A binder for the YqcC-like domain-containing protein from Comamonas has to cover a chemically mixed site. Its loops present methionine, proline and aromatic rings beside serines and backbone groups able to form hydrogen bonds, while its helices contribute both nonpolar side chains and histidines. The problem is to bury the nonpolar surface without stranding polar groups away from water.

Target sequence: MSDTAHTLRQLLLQLEAEMRTASLWSAVPPSEQAMASTMPFMYDTLHIEEWLQWVFVPRLHALLDADAALPSSCSVQPLAEHEWTHRMPQGQHATVLELLAQIDATLTQSA

Starting minibinder of 70 residues: SLKDLSREERRRVYRRFIELFGRRFEELHPGEPNIKERMIRFMRRIMPSHFLLEGDPESYREFLEVLEEV

Computed backbone of the complex, before any changes:
Amino acid sequence: MSDTAHTLRQLLLQLEAEMRTASLWSAVPPSEQAMASTMPFMYDTLHIEEWLQWVFVPRLHALLDADAALPSSCSVQPLAEHEWTHRMPQGQHATVLELLAQIDATLTQSA
Amino acid sequence: SLKDLSREERRRVYRRFIELFGRRFEELHPGEPNIKERMIRFMRRIMPSHFLLEGDPESYREFLEVLEEV
Repeated sequence: MSDTAHTLRQLLLQLEAEMRTASLWSAVPPSEQAMASTMPFMYDTLHIEEWLQWVFVPRLHALLDADAALPSSCSVQPLAEHEWTHRMPQGQHATVLELLAQIDATLTQSA
Repeated sequence: SLKDLSREERRRVYRRFIELFGRRFEELHPGEPNIKERMIRFMRRIMPSHFLLEGDPESYREFLEVLEEV
């Protein structure tokens, strides 16, 4: 639905903005070796914020730009919360987690 | 890409991921009962995000087989 696509585009823009505010968005891309990982979420070579910035967000934008099928379920917020609680327990990432929850809900409900 | 790997290679990658994630999960939940069952439930919750984003739902089923072996 174009309403779902519009909502998702707005959430992705807000996610980038809030990740920049929280210092979770970087101008320096991961190495080619790190990006070649075949592990889920590139878990062995990327922090979750790097996977979000360099894999998840660009992939969703590409699907939206191509008017392609979107994933029918998503639970990235729980993963990000788990990882950041371990690494950055006092970090200012609450707004980012809320946006990830909204992206998860939007993708899951659009099925 | 996982779909470029042999089945044996994919299963080794899945086992490695489960080991790495499992250690961190236990560190965050020390002394809690049923920690293995809780970790498995958490992985079942998050892993479709990876496989559906990659357009590879068959690999998700394979991942679940490996998860049951642990």

All structures and binding outcomes described here were computed, and none was measured experimentally. Each mutant was made from and compared with the reference, the best design up to that point, initially the starting sequence.

## Leu28Ala

Leu28Ala was predicted to destabilize the complex severely. In the binder's first helix, Leu28 had rested against target His82 and His86. The mutant could not be placed reliably, but a methyl group was probably too short to reach these rings.

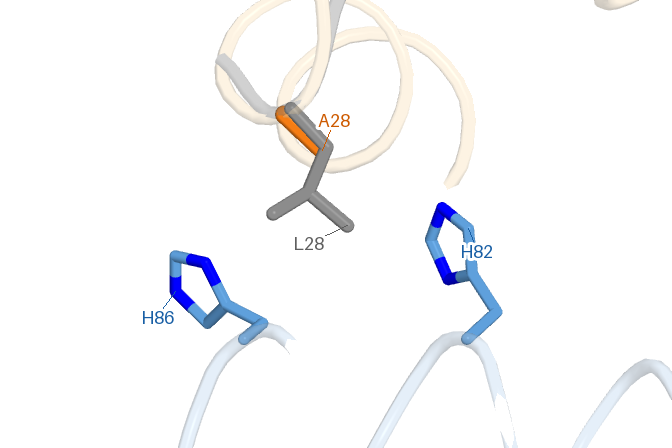
Leu28Ala, overlaid on the reference pose near target His82 and His86, with the old side chain gray, the new one orange and target residues blue. Only one of the repeated predictions is pictured each time, with dashes for its possible hydrogen bonds; the discussion ignores those that don't recur across predictions.

## Ile46Ser

The modelled interface deteriorated with Ile46Ser. This isoleucine, in the binder's second helix, had met target Leu79. No dependable pose emerged, although a small polar serine would be expected to cover a leucine poorly.

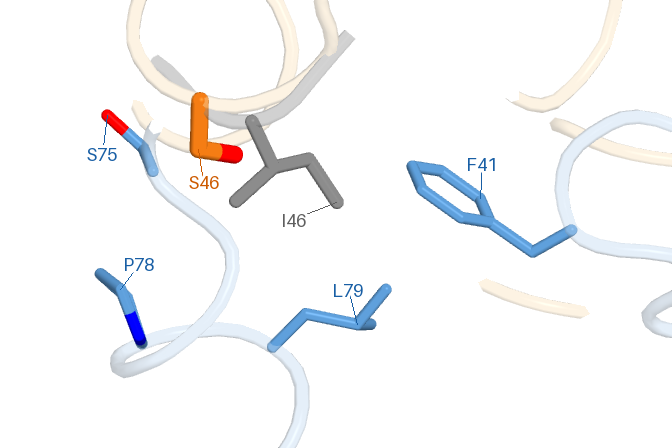
Ile46Ser, overlaid on the reference pose with target Phe41, Ser75, Pro78 and Leu79.

## Arg24Leu

Arg24Leu was predicted to be highly damaging. From the first helix, the arginine had made a hydrogen bond to target Tyr43 and a salt bridge with Glu83. Leucine can form neither, which may explain the loss, though the mutant's binding geometry was uncertain.

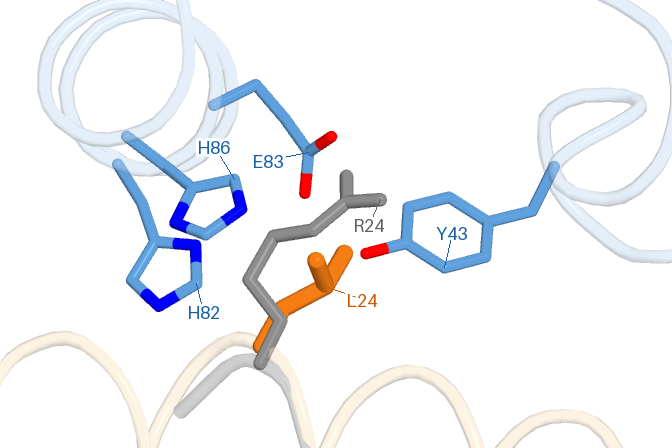
Arg24Leu, overlaid on the reference pose with target Tyr43, His82, Glu83 and His86.

## Phe21Thr/Ser49Ile

Together, Phe21Thr/Ser49Ile were predicted to destabilize the complex. Binder Phe21 had contacted target Tyr43 and His82, while binder Ser49 had touched target Cys74 and hydrogen-bonded to the Ser75 backbone. A ring and a bonding hydroxyl were thus removed at once, and without a reliable pose or separate edits, neither could be singled out.

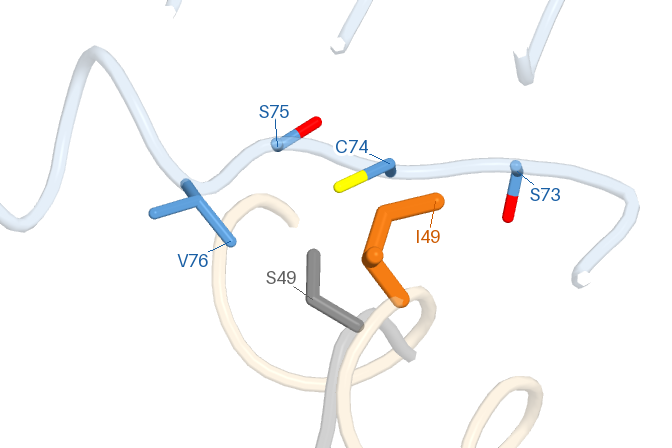
Ser49Ile, overlaid on the reference pose beside target Ser73 to Val76.

## Phe17Val/Leu20Val

With Phe17Val/Leu20Val, the modelled interface deteriorated. Binder Phe17 had spanned target Met39, Pro40, Phe41 and Tyr43, whereas valine reached only the first two. Binder Val20 likewise kept target Met39 but lost Tyr43. Contacts also shifted elsewhere, but reduced coverage of the loop's aromatic rings offered a plausible explanation.

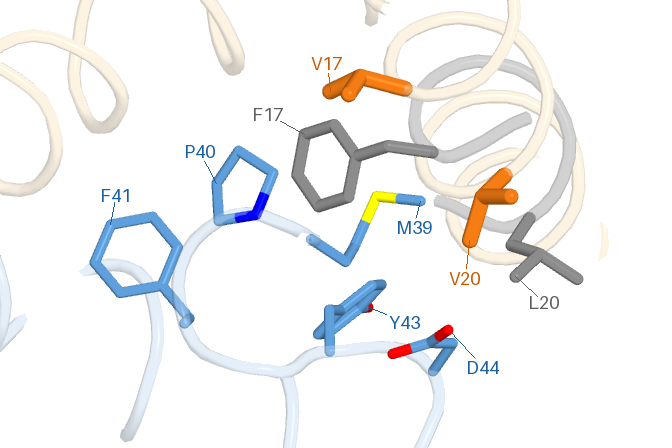
Phe17Val/Leu20Val beside target Met39, Pro40, Phe41 and Tyr43.

## Phe25Leu

Phe25Leu was predicted to destabilize the complex greatly. The first-helix phenylalanine had lain against target His82, and the mutant had no trustworthy placement. A branched leucine may have fitted the histidine less well than a flat ring.

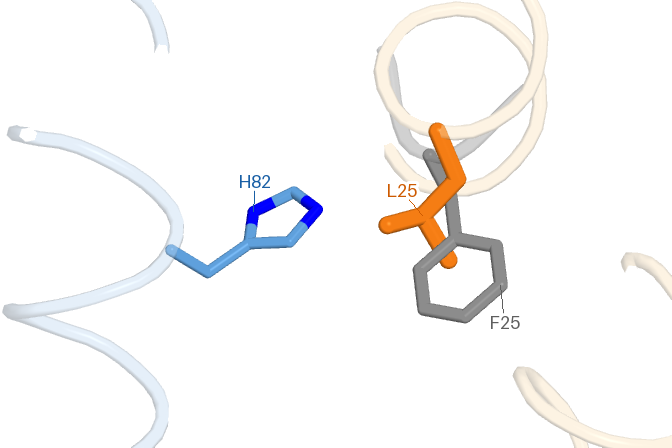
Phe25Leu, overlaid on the reference pose near target His82.

## Phe21Tyr/Phe25Lys

Phe21Tyr/Phe25Lys was predicted to be tolerated, leaving the reference unchanged. The tyrosine preserved contacts with target Tyr43 and His82, while the lysine only grazed His82. A ring at binder position 25 was therefore not indispensable, although it remained unclear whether flexible lysine fitted better than leucine or the tyrosine compensated.

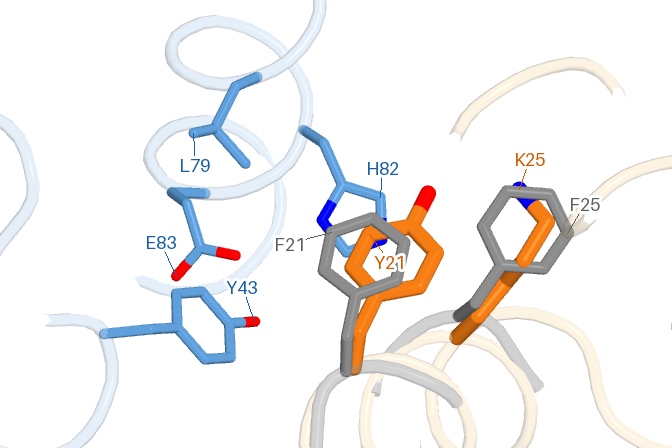
Phe21Tyr/Phe25Lys with target Tyr43, Leu79, His82 and Glu83.

## Met47Ala

Met47Ala was predicted to stabilize the complex substantially, and this mutant became the reference. The second-helix methionine had contacted target Pro40 and Phe41, whereas alanine made no persistent contact. However, binder Tyr14, Phe42 and Ile46 gained contacts with target Pro40, Leu79 and Phe41, respectively, while some packing against target Ser73 and Cys74 was lost. Removing bulk may have let both helices settle more favorably, suggesting that a residue can touch the target yet hinder its neighbors.

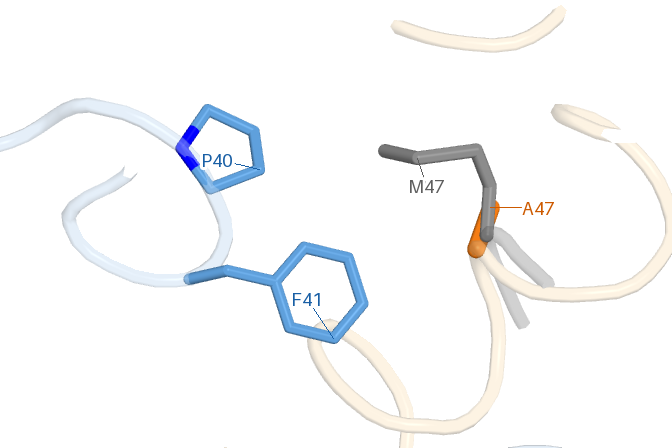
Met47Ala beside target Pro40 and Phe41.

## Arg45Lys

The modelled interface was essentially unchanged by Arg45Lys, which was not retained. Both second-helix residues lay against target Pro78 and bonded to target Ser75 through their own backbone, an interaction that requires no particular side chain.

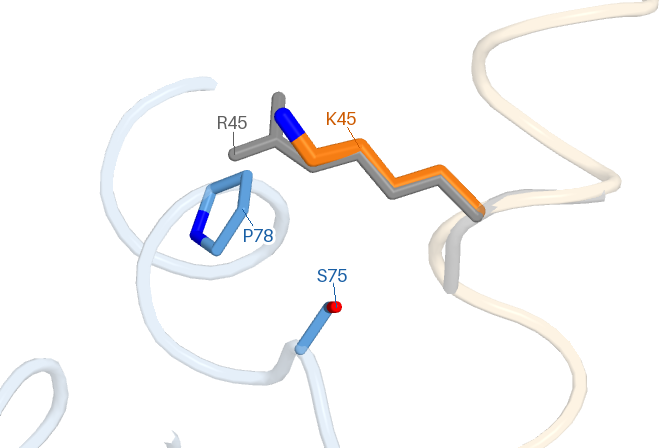
Arg45Lys with target Ser75 and Pro78.

## Leu28Met

Leu28Met was predicted to be neutral and was not carried forward. In this background, leucine and methionine both contacted target His82, Thr85 and His86. Methionine apparently supplied the reach that alanine had lacked.

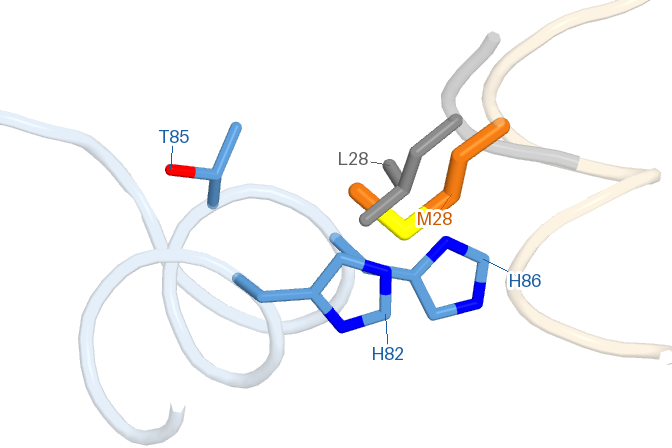
Leu28Met near target His82, Thr85 and His86.

## Arg16Glu

The modelled interface improved with Arg16Glu, which joined Met47Ala in the reference. The first-helix arginine had leaned on target Met39, which glutamate scarcely reached. The contacts did not explain the gain, though reversing a charge in this arginine-rich helix may have eased electrostatic repulsion.

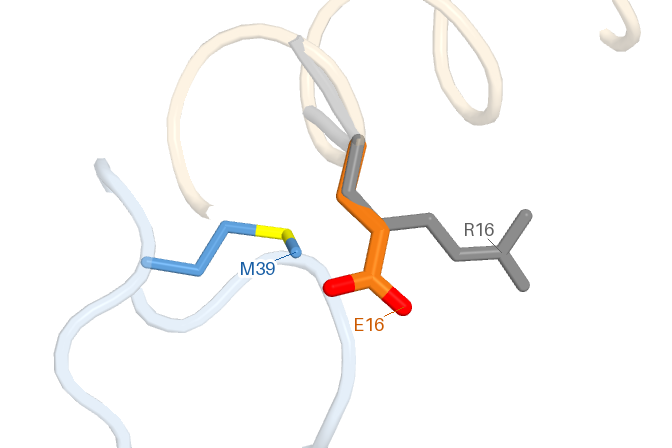
Arg16Glu beside target Met39.

## Leu20Asp/Phe21Tyr

Leu20Asp/Phe21Tyr was predicted to be damaging. Binder Leu20 had covered target Met39, Tyr43 and Asp44, but aspartate retained only Tyr43, to which it hydrogen-bonded. The new tyrosine added a bond to target Glu83, while binder Phe17 lost target Met39 and Phe41. The extra hydrogen bonds apparently failed to repay lost packing. Because Phe21Tyr had been tolerated in another pair, suspicion fell on the charge introduced near target Asp44, though that edit was not isolated.

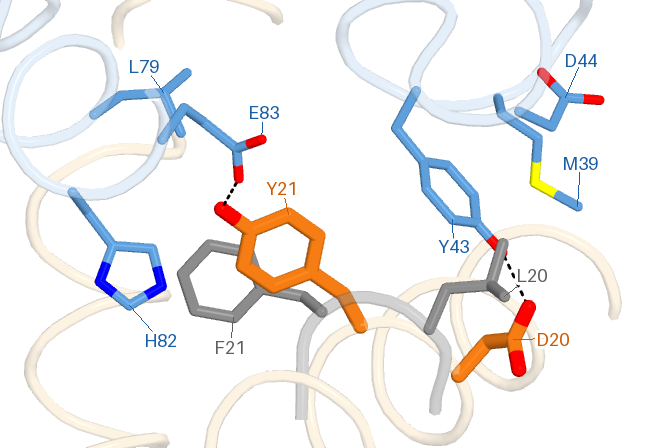
Leu20Asp/Phe21Tyr with target Met39, Tyr43, Asp44, His82 and Glu83.

## Leu20Tyr

Leu20Tyr was predicted to destabilize the complex. Tyrosine kept the leucine's contact with target Tyr43 but lost Met39 and Asp44. Alongside the valine and aspartate mutants, this suggested a preference for leucine's intermediate size and nonpolar character.

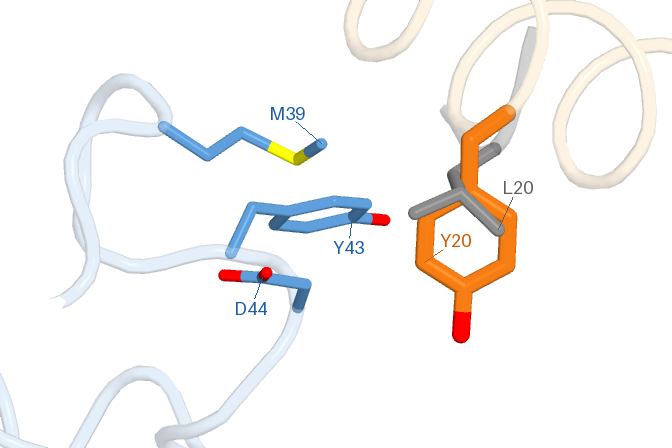
Leu20Tyr beside target Met39, Tyr43 and Asp44.

## Leu52Glu

Leu52Glu was predicted to be tolerated, without displacing the reference. The second-helix leucine had touched target Ser73. Glutamate instead met target Pro71 and hydrogen-bonded to the Ser72 side chain and the backbones of Ser72 and Ser73. The cost of removing water from its carboxylate may have offset these bonds.

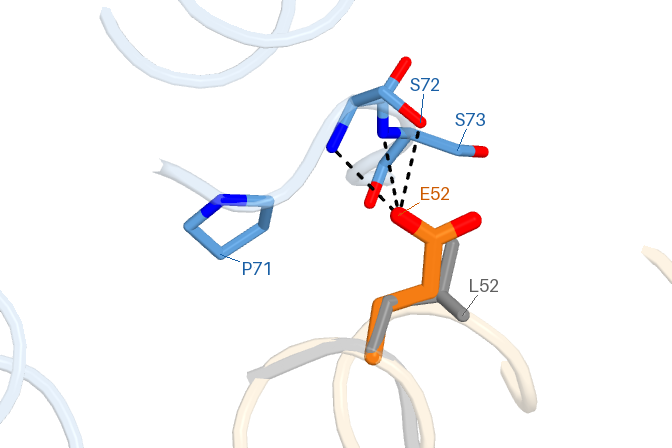
Leu52Glu with target Pro71, Ser72 and Ser73.

## Arg45Leu/Leu52Lys

The modelled interface held steady with Arg45Leu/Leu52Lys, and neither edit was kept. Binder Leu45 preserved the backbone bond to target Ser75 and the contact with Pro78, while the lysine replaced leucine's packing with hydrogen bonds to target Ser72 and Ser73. Both positions appeared to accept varied chemistry.

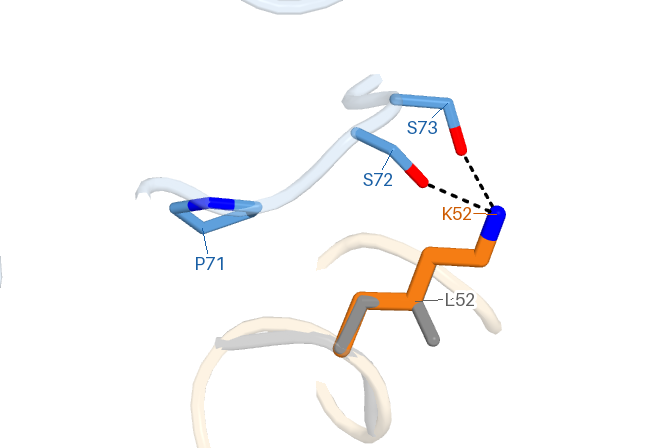
Leu52Lys with target Pro71, Ser72 and Ser73.

## Tyr14Leu/Leu28Asp

Tyr14Leu/Leu28Asp was predicted to be advantageous, and both first-helix edits entered the reference. Binder Leu14 maintained the tyrosine's contact with target Pro40. The aspartate still lay against target His82 and His86, and its backbone gained a hydrogen bond to His86. Binder His29 bonded to target His82, while binder Arg24 gained a bond to the target Tyr43 backbone but lost its salt bridge with Glu83. This rearranged polar network may have contributed, but neither edit could be credited alone.

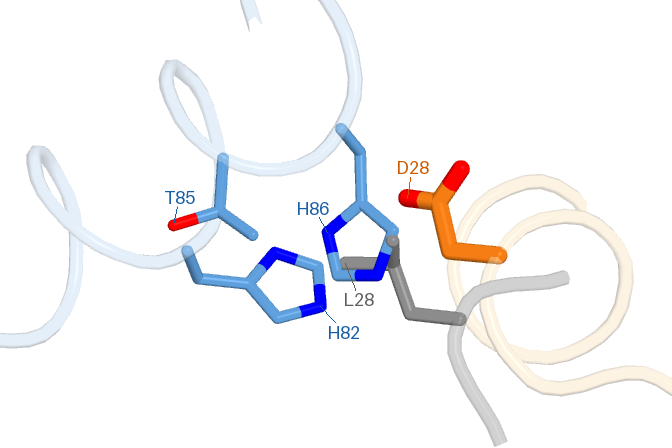
Leu28Asp near target His82, Thr85 and His86.

## The resulting design

The best design carried Tyr14Leu/Arg16Glu/Leu28Asp/Met47Ala. Its interface was modelled with confidence, and the complex was predicted to be far more stable than the starting one.

Final sequence: SLKDLSREERRRVLREFIELFGRRFEEDHPGEPNIKERMIRFMRRIAPSHFLLEGDPESYREFLEVLEEV

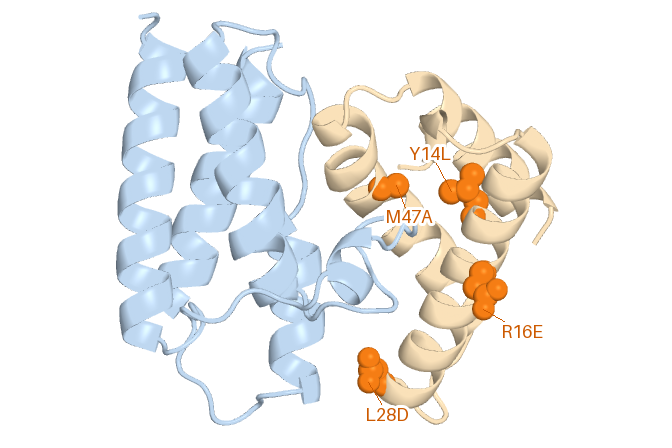
The final complex, with the target pale blue, the binder pale orange and side chains differing from the start as orange spheres.

On the binder's first helix, the predictions favored nonpolar coverage of the target's Met39 to Asp44 loop by binder Phe17 and Leu20, with an aromatic ring at position 21. Binder Arg24 seemed valuable as a hydrogen-bond donor to target Tyr43, even without its salt bridge. Facing the target histidines, they favored phenylalanine over leucine at position 25, although lysine was tolerated alongside binder Tyr21. Position 28 appeared to need more reach than alanine, but not necessarily a nonpolar side chain, and glutamate was preferred to arginine at 16.

On the second helix, the predictions favored a nonpolar Ile46 against target Phe41 and Leu79, next to a small residue at 47, while positions 45 and 52 were permissive. Binder Leu53 contacted target Trp51, Phe56, Arg59 and Leu60 but was never varied. The modelled results argued against bulk at 47, shortening the side chains that covered the target's rings, and sacrificing that packing merely to add hydrogen bonds.